The target is a DUF4287 domain-containing protein from Actinomycetes, or possibly one domain of it. Its site combines a helical face rich in acidic and polar side chains with neighbouring loops and a few aromatic residues. The binder is a nanobody, numbered sequentially along its chain rather than by an antibody scheme.

Target sequence: MSFQAYLDNIETKTGRTPRQLIDEATEQGFDEKTKAGEILTWLSDAYGLGKGHGMAIVHVLKNGDRVGTEPEPLWLDGKASKPGR

Starting nanobody: QVQLQESGGGLVQAGGSLRLSCAASGSIISINIMGWYRQAPGKQRELVAAINKKGRIHYANSVKGRFTISRDNAANTVYLQMNSLKPEDTAVYYCNVLVRLGPRKTRDYWGQGTQVTVSS

Folding the sequences together gives this model.
């Protein structure tokens, strides 16, 4: 399962786009220096996300929309707005 | 408890316009996200548009340039202005709000749905 597939599944489970979740996390005062455990606990409590899916959101909050040397950036703005489809 | 009241749906000819409204009432600390989803027969519900309390907006590709979402925070109301309507826009439109109940607690509320039918 690709990283993008993880993000798409998060949207299916929560009804929220990855961008929406990042915006809400930023509102909580979380940033790239926040310990992953704090963010994961919040994602579980507020959105019901397990650690696997929660770590994908933690990655995006800390590192932005890039995964290693992947040719395309992650799409954060929801399945309905994906480019080229 | 939060209640949602939707209005503004109906039957319209292709190329026409409709304006949907959804007012939230009840015990509300804040409404973090307001939005509209739609579901056509035999299809999955899809995001149409959403707006957070700081004004970040999402649109589905199929409605960009034709639909405009806005919110009135004082009235806890979200609007969807739907212009240049097409038969493909025919669906039940649902209001959705994400309400903050506490520092780590949120809850989704959904409207009852309003039918939009676009005739050719």
């Amino acid at each position: 399962m690709s990283f993008q597939a993880y993000l798409d599944n998060i949207e299916t489970k929560t009804g929220r786009t990855p961008r929406q979740l990042i915006d809400e996390a930023t509102e909580q005062g979380f940033d790239e220096k926040t310990k992953a455990g704090e963010i994961l606990t919040w994602l579980s409590d507020a959105y019901g996300l397990g650690k696997g899916h929660g770590m994908a959101i933690v990655h995006v909050l800390k590192n932005g929309d890039r995964v290693g040397t992947e040719p395309e950036p992650l799409w954060l703005d929801g399945k309905a707005s994906k480019p080229g489809r | 408890q939060v209640q949602l009241q939707e209005s503004g749906g109906g039957l319209v000819q292709a190329g026409g316009s409709l304006r949907l409204s959804c007012a939230a009432s009840g015990s509300i600390i804040s409404i973090n996200i307001m939005g509209w989803y739609r579901q056509a027969p035999g299809k999955q519900r899809e995001l149409v548009a959403a707006i957070n309390k700081k004004g970040r907006i999402h649109y589905a590709n199929s409605v960009k340039g034709r639909f405009t979402i806005s919110r009135d925070n004082a009235a806890n109301t979200v609007y969807l202005q739907m212009n240049s309507l097409k038969p493909e826009d025919t669906a039940v439109y649902y209001c959705n709000v994400l309400v903050r109940l506490g520092p780590r607690k949120t809850r989704d509320y959904w409207g009852q749905g309003t039918q939009v039918t676009v005739s050719s």

All structures here are predicted, and every binding outcome is computed from them rather than measured. Each trial mutates the best nanobody so far, called the parent.

## Trial 1: Tyr59 and Leu98

Tyr59 to Thr in CDR2, with Leu98 to Thr in CDR3, makes predicted binding far weaker. In the parent, Tyr59 only grazes target Ser81, while Leu98 packs against target Arg16 and Tyr47. Losing that hydrophobic cover may matter, but the variant has no reliable pose and the two effects cannot be separated.

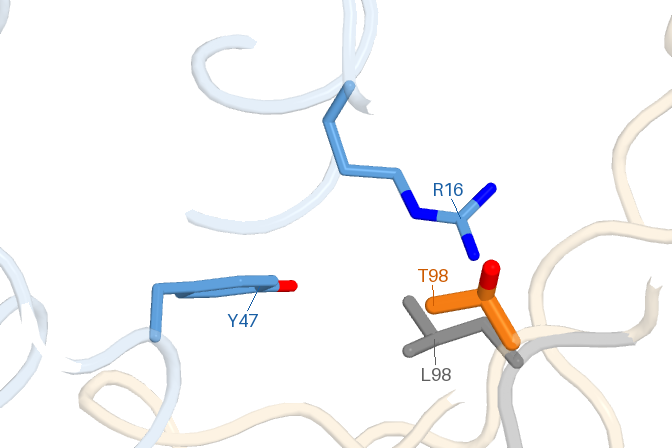
Leu98 to Thr, overlaid on the parent's pose near Arg16 and Tyr47, with the old side chain gray, the new one orange and target residues blue. Dashes in these pictures mark polar contacts in a single prediction; some don't hold up in repeat predictions, and the text doesn't count them.

## Trial 2: Pro103

Predicted affinity is lower with Pro103 to Leu in CDR3. The proline's backbone hydrogen-bonds to target Gln28, whereas leucine finds no lasting contact, and nearby binder Arg100 also loses its bond to Gln28. Proline's rigidity may help shape this loop.

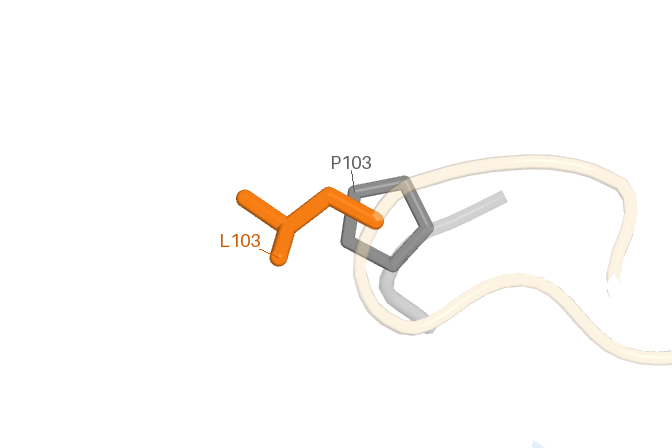
Pro103 to Leu, with no target residue close enough to draw.

## Trial 3: Lys54 and Thr106

Lys54 to Arg in CDR2 and Thr106 to Val in CDR3 give stronger predicted binding. Lys54 only brushes target Glu27, and arginine makes no consistent contact. Valine trades threonine's hydrogen bond to the backbone of target Ala46 for packing on Ala46 and Tyr47. A nonpolar group plausibly suits that patch, though neither mutation is tested alone. Both are carried forward.

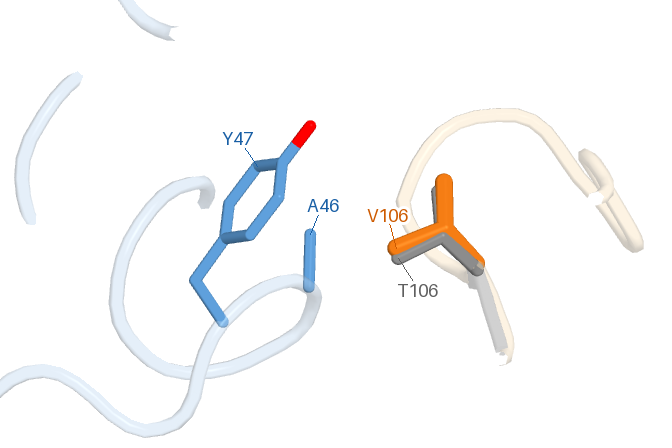
Thr106 to Val beside target Ala46 and Tyr47.

## Trial 4: Asn96 and Arg104

With Asn96 to Arg and Arg104 to His, both in CDR3, predicted affinity is much lower. Asn96 hydrogen-bonds to target Arg16, and Arg104 packs on target Trp42 and pairs with Asp45. The variant binds in a different pose: Arg96 reaches target Glu27 but lies near the like-charged Arg16, and His104 moves to target Thr12 and Lys13. Repulsion and the lost pairing could both contribute.

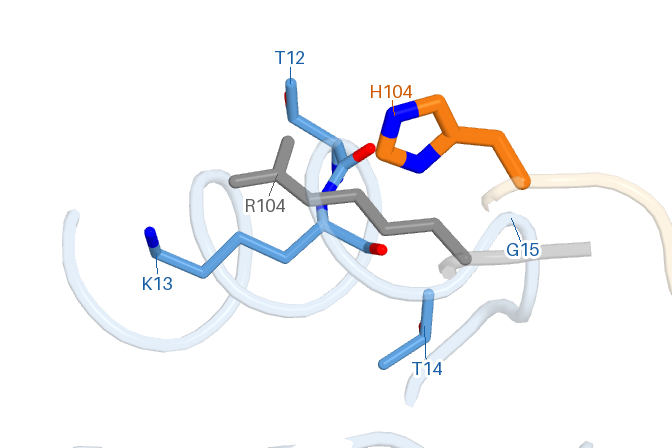
Arg104 to His near target Thr12, Lys13, Thr14 and Gly15, with the parent overlaid on the new pose.

## Trial 5: Arg100

Arg100 to Gln in CDR3 makes predicted binding far stronger. Both side chains hydrogen-bond to target Gln28, so that contact does not explain the gain. The surroundings shift: binder Ile33 gains packing on target Arg16, Arg54 settles against target Glu27, and Leu98 moves from target Tyr47 to Glu24, while Pro103 and Val106 each lose a contact. A shorter, neutral side chain may let the loops seat better. This variant becomes the parent.

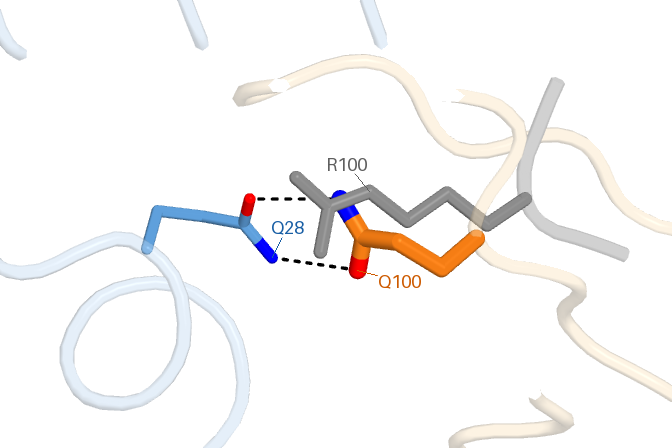
Arg100 to Gln beside target Gln28.

## Trial 6: Ile33 and Arg56

Predicted affinity is far lower after Ile33 to Leu in CDR1 and Arg56 to Glu in CDR2. Leucine keeps isoleucine's packing on target Arg16 and Gln20 but misses Glu24. Arg56 forms a salt bridge with target Asp23, despite lying near target Arg19; glutamate instead sets one acid against another, and binder Asn52 loses its bond to Asp23 too. Charge reversal is a likely culprit, though not isolated.

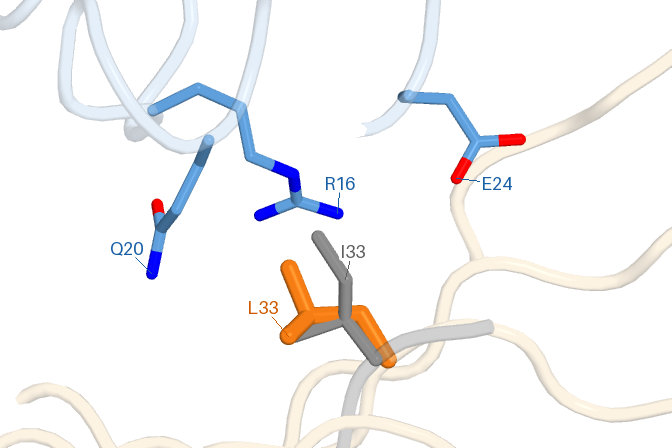
Ile33 to Leu among target Arg16, Gln20 and Glu24.

## Trial 7: Leu98

Leu98 to Ile weakens predicted binding. The packing moves from target Glu24 to Arg16, while binder Ile33 loses contact with Arg16 and His58 with target Gln20. Since the two side chains are isomers, shape probably matters here as well as hydrophobicity.

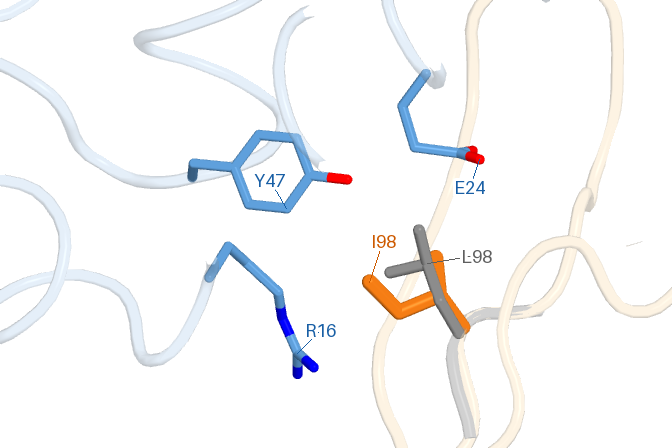
Leu98 to Ile near target Arg16, Glu24 and Tyr47.

## Trial 8: Ile33

Ile33 to Gln gives much lower predicted affinity. Glutamine hydrogen-bonds to target Arg16 and the Gln20 backbone, but of isoleucine's packing on Arg16, Gln20 and Glu24, only that on Gln20 remains. Binder His58 also loses target Thr17 and Gln20. These polar target residues have nonpolar stems, and covering them seems worth more than the new hydrogen bonds.

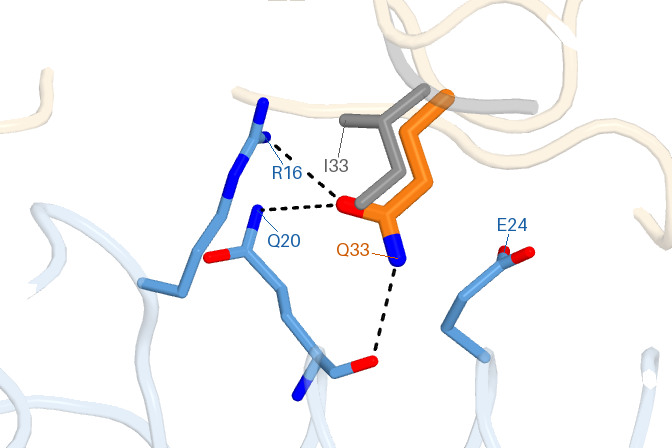
Ile33 to Gln among target Arg16, Gln20 and Glu24.

## Trial 9: Val106

Predicted binding is about the same with Val106 to Leu. Valine now sits only loosely against the target, and the longer leucine packs on target Trp42 and Tyr47. Binder Asp108 gains a salt bridge with target Arg16, while Arg104 loses a bond to the backbone of target Gln28. The changes may offset each other, and valine stays.

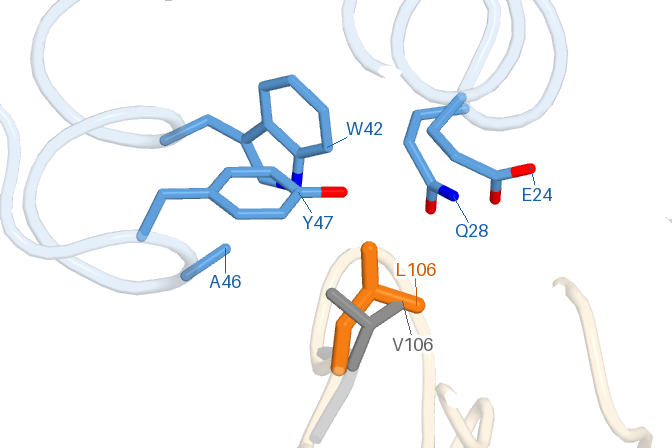
Val106 to Leu near target Glu24, Gln28, Trp42, Ala46 and Tyr47.

## Trial 10: Leu98 and Gln100

Combining Leu98 to Pro with Gln100 to Gly leaves predicted binding far weaker. The side chains that pack on target Glu24 and hydrogen-bond to Gln28 are both gone, and no dependable pose emerges. Proline and glycine may also reshape the CDR3 backbone.

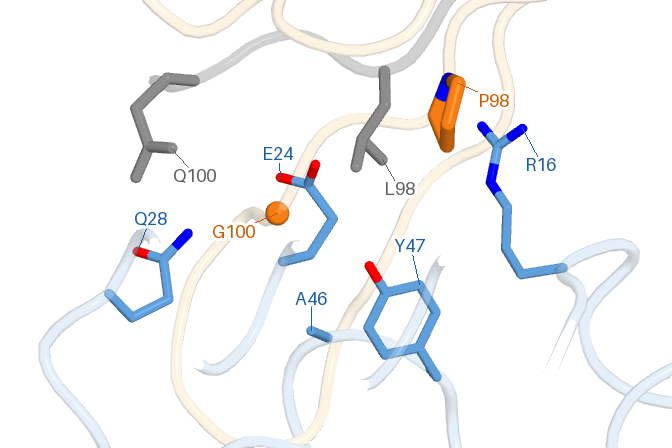
Leu98 to Pro and Gln100 to Gly, overlaid on the parent's pose near target Arg16, Glu24, Gln28, Ala46 and Tyr47.

## Trial 11: Asn96

Asn96 to Gly lowers predicted affinity sharply. The hydrogen bond to target Arg16 disappears, and a new salt bridge from binder Asp108 to that arginine does not compensate. CDR2 also loses contacts with target Thr17, Asp23 and Glu27, suggesting that the asparagine helps position the whole nanobody.

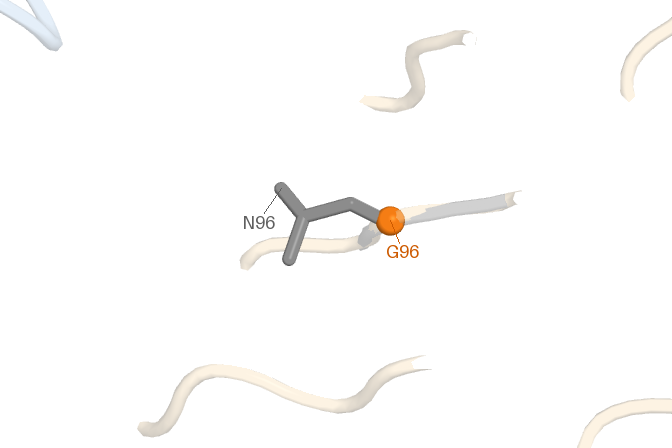
Asn96 to Gly, with the parent overlaid on the new pose and no target residue close enough to draw.

## Trial 12: Tyr59 and Arg104

Tyr59 to Leu with Arg104 to Lys leaves predicted affinity essentially unchanged. Either residue at 59 only skims target Ser81. Lysine retains arginine's backbone hydrogen bonds to target Gln28 and Trp42 and its packing on Phe30, but loses the salt bridge with Glu38; binder Asp108 gains one with target Arg16. The Glu38 pairing thus looks dispensable in this combination. The parent stays.

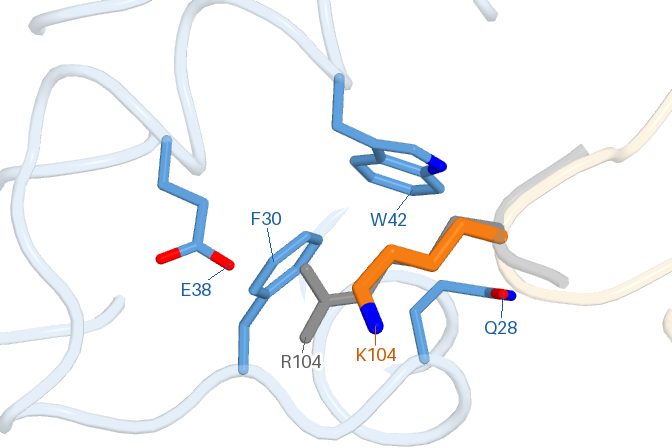
Arg104 to Lys among target Gln28, Phe30, Glu38 and Trp42.

## Trial 13: Ala50 and Leu98

Predicted binding is much weaker with Ala50 to Val in CDR2 and Leu98 to Ala. Valine packs on target Gln20, which Ala50 hardly reaches, while Ala98 gives up leucine's packing on target Glu24. Binder His58 also loses target Thr17. A gap at 98, crowding at 50, or both could be responsible.

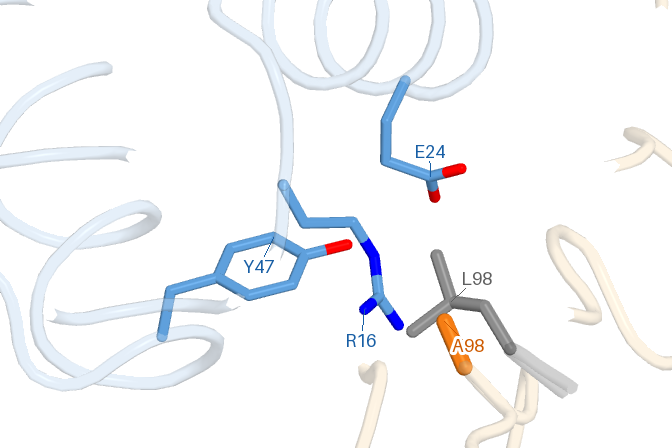
Leu98 to Ala near target Arg16, Glu24 and Tyr47.

## Trial 14: Asn96 and Arg104

Asn96 to Thr plus Arg104 to Ser gives far lower predicted affinity. The variant cannot be placed with confidence, but these short hydroxyl side chains may fall short of the parent's partners: target Arg16 for position 96, and Phe30 and Glu38 for 104.

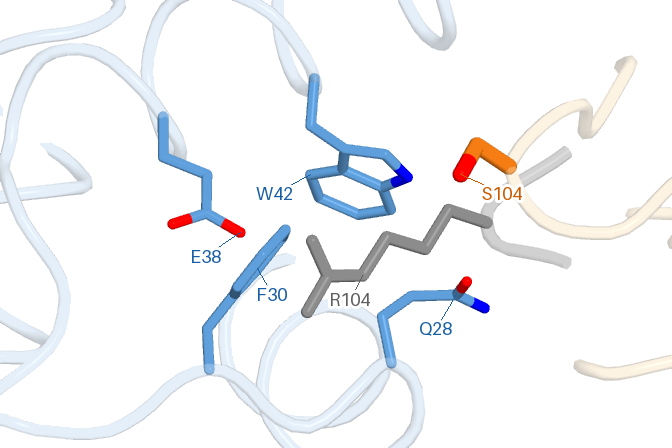
Arg104 to Ser near target Gln28, Phe30, Glu38 and Trp42.

## Trial 15: Asn32

With Asn32 to Lys in CDR1, predicted binding is far weaker. Lysine replaces a hydrogen bond to target Glu24 with a salt bridge, which looks attractive. However, binder Leu98 shifts off Glu24, Ile33 loses target Arg16, and Lys53 loses its salt bridge with target Glu27. The longer side chain apparently disturbs more than it adds.

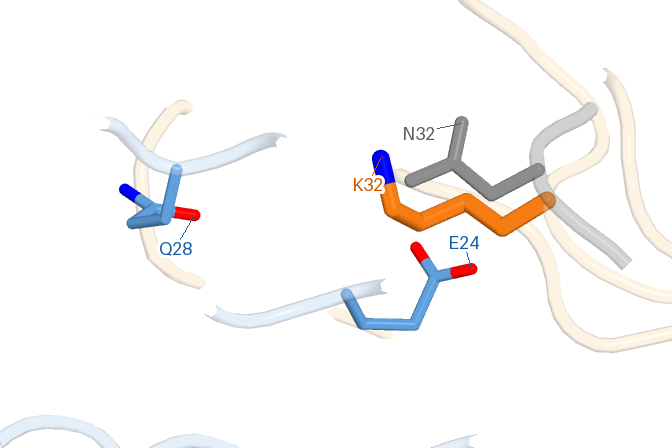
Asn32 to Lys beside target Glu24 and Gln28.

## Trial 16: Leu98 and Arg104

Predicted affinity drops steeply with Leu98 to Ser and Arg104 to Met. Serine lacks the bulk that covers target Glu24, and methionine lacks the charge that pairs with target Glu38. Either could matter, but there is no trustworthy pose to inspect.

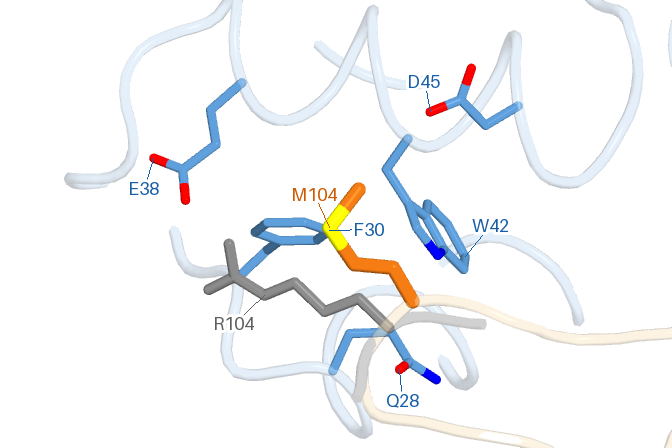
Arg104 to Met, overlaid on the parent's pose near target Gln28, Phe30, Glu38, Trp42 and Asp45.

## Trial 17: Lys53 and Arg104

Lys53 to Arg in CDR2, together with Arg104 to Tyr, yields much weaker predicted binding. Arginine keeps the charge with which Lys53 pairs with target Glu27, whereas tyrosine puts a neutral ring in place of the flexible cation beside target Phe30 and Glu38. The latter is the more drastic change, but the pose is uncertain and neither is isolated.

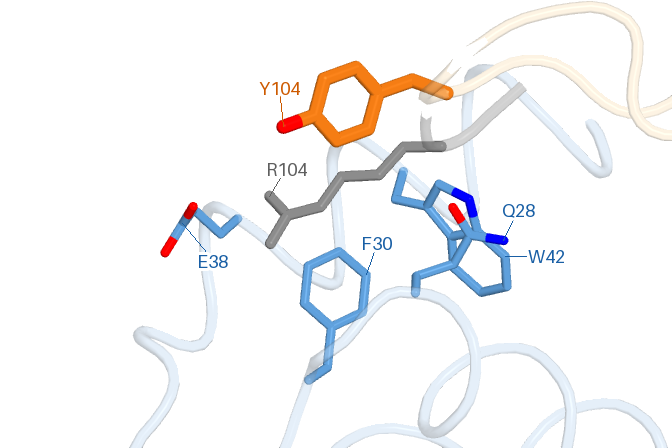
Arg104 to Tyr near target Gln28, Phe30, Glu38 and Trp42.

## The best design and what the target wants

The best design is the one from trial 5, carrying Lys54 to Arg, Thr106 to Val and Arg100 to Gln. Its modelled interface is confident, and its predicted affinity is far higher than the starting nanobody's.

Final nanobody: QVQLQESGGGLVQAGGSLRLSCAASGSIISINIMGWYRQAPGKQRELVAAINKRGRIHYANSVKGRFTISRDNAANTVYLQMNSLKPEDTAVYYCNVLVQLGPRKVRDYWGQGTQVTVSS

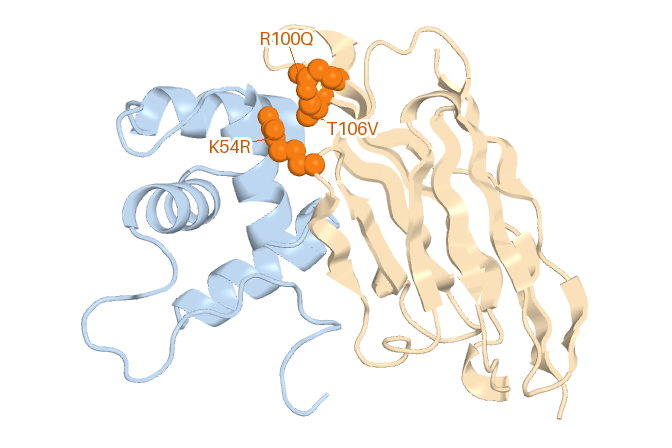
The final complex, with the target pale blue, the binder pale orange and the side chains that differ from the start as orange spheres.

The predictions favor well-fitted hydrophobic side chains, binder Ile33 and Leu98, over the stems of target Arg16, Gln20 and Glu24. Around them they favor neutral amides: Asn32 for target Glu24, Asn96 for Arg16 and Gln100 for Gln28. In CDR2, Lys53, Arg54 and Arg56 supply positive charge to target Glu27 and Asp23, though none is tested alone. Binder Tyr37, Asn52, His58 and Asn61 add contacts that no mutation probes directly.

Position 104 appears to prefer a long, positive side chain near target Phe30, with lysine tolerated, although it always changes alongside another position. Valine and leucine serve about equally at 106, and proline is preferred to leucine at 103.

The predictions argue against shrinking or reshaping Leu98, making position 33 polar, removing the side chain at 96, or placing an acid opposite target Asp23. Nor do they reward positive charge everywhere on this acidic face: at 32 and 100, the neutral amide does far better.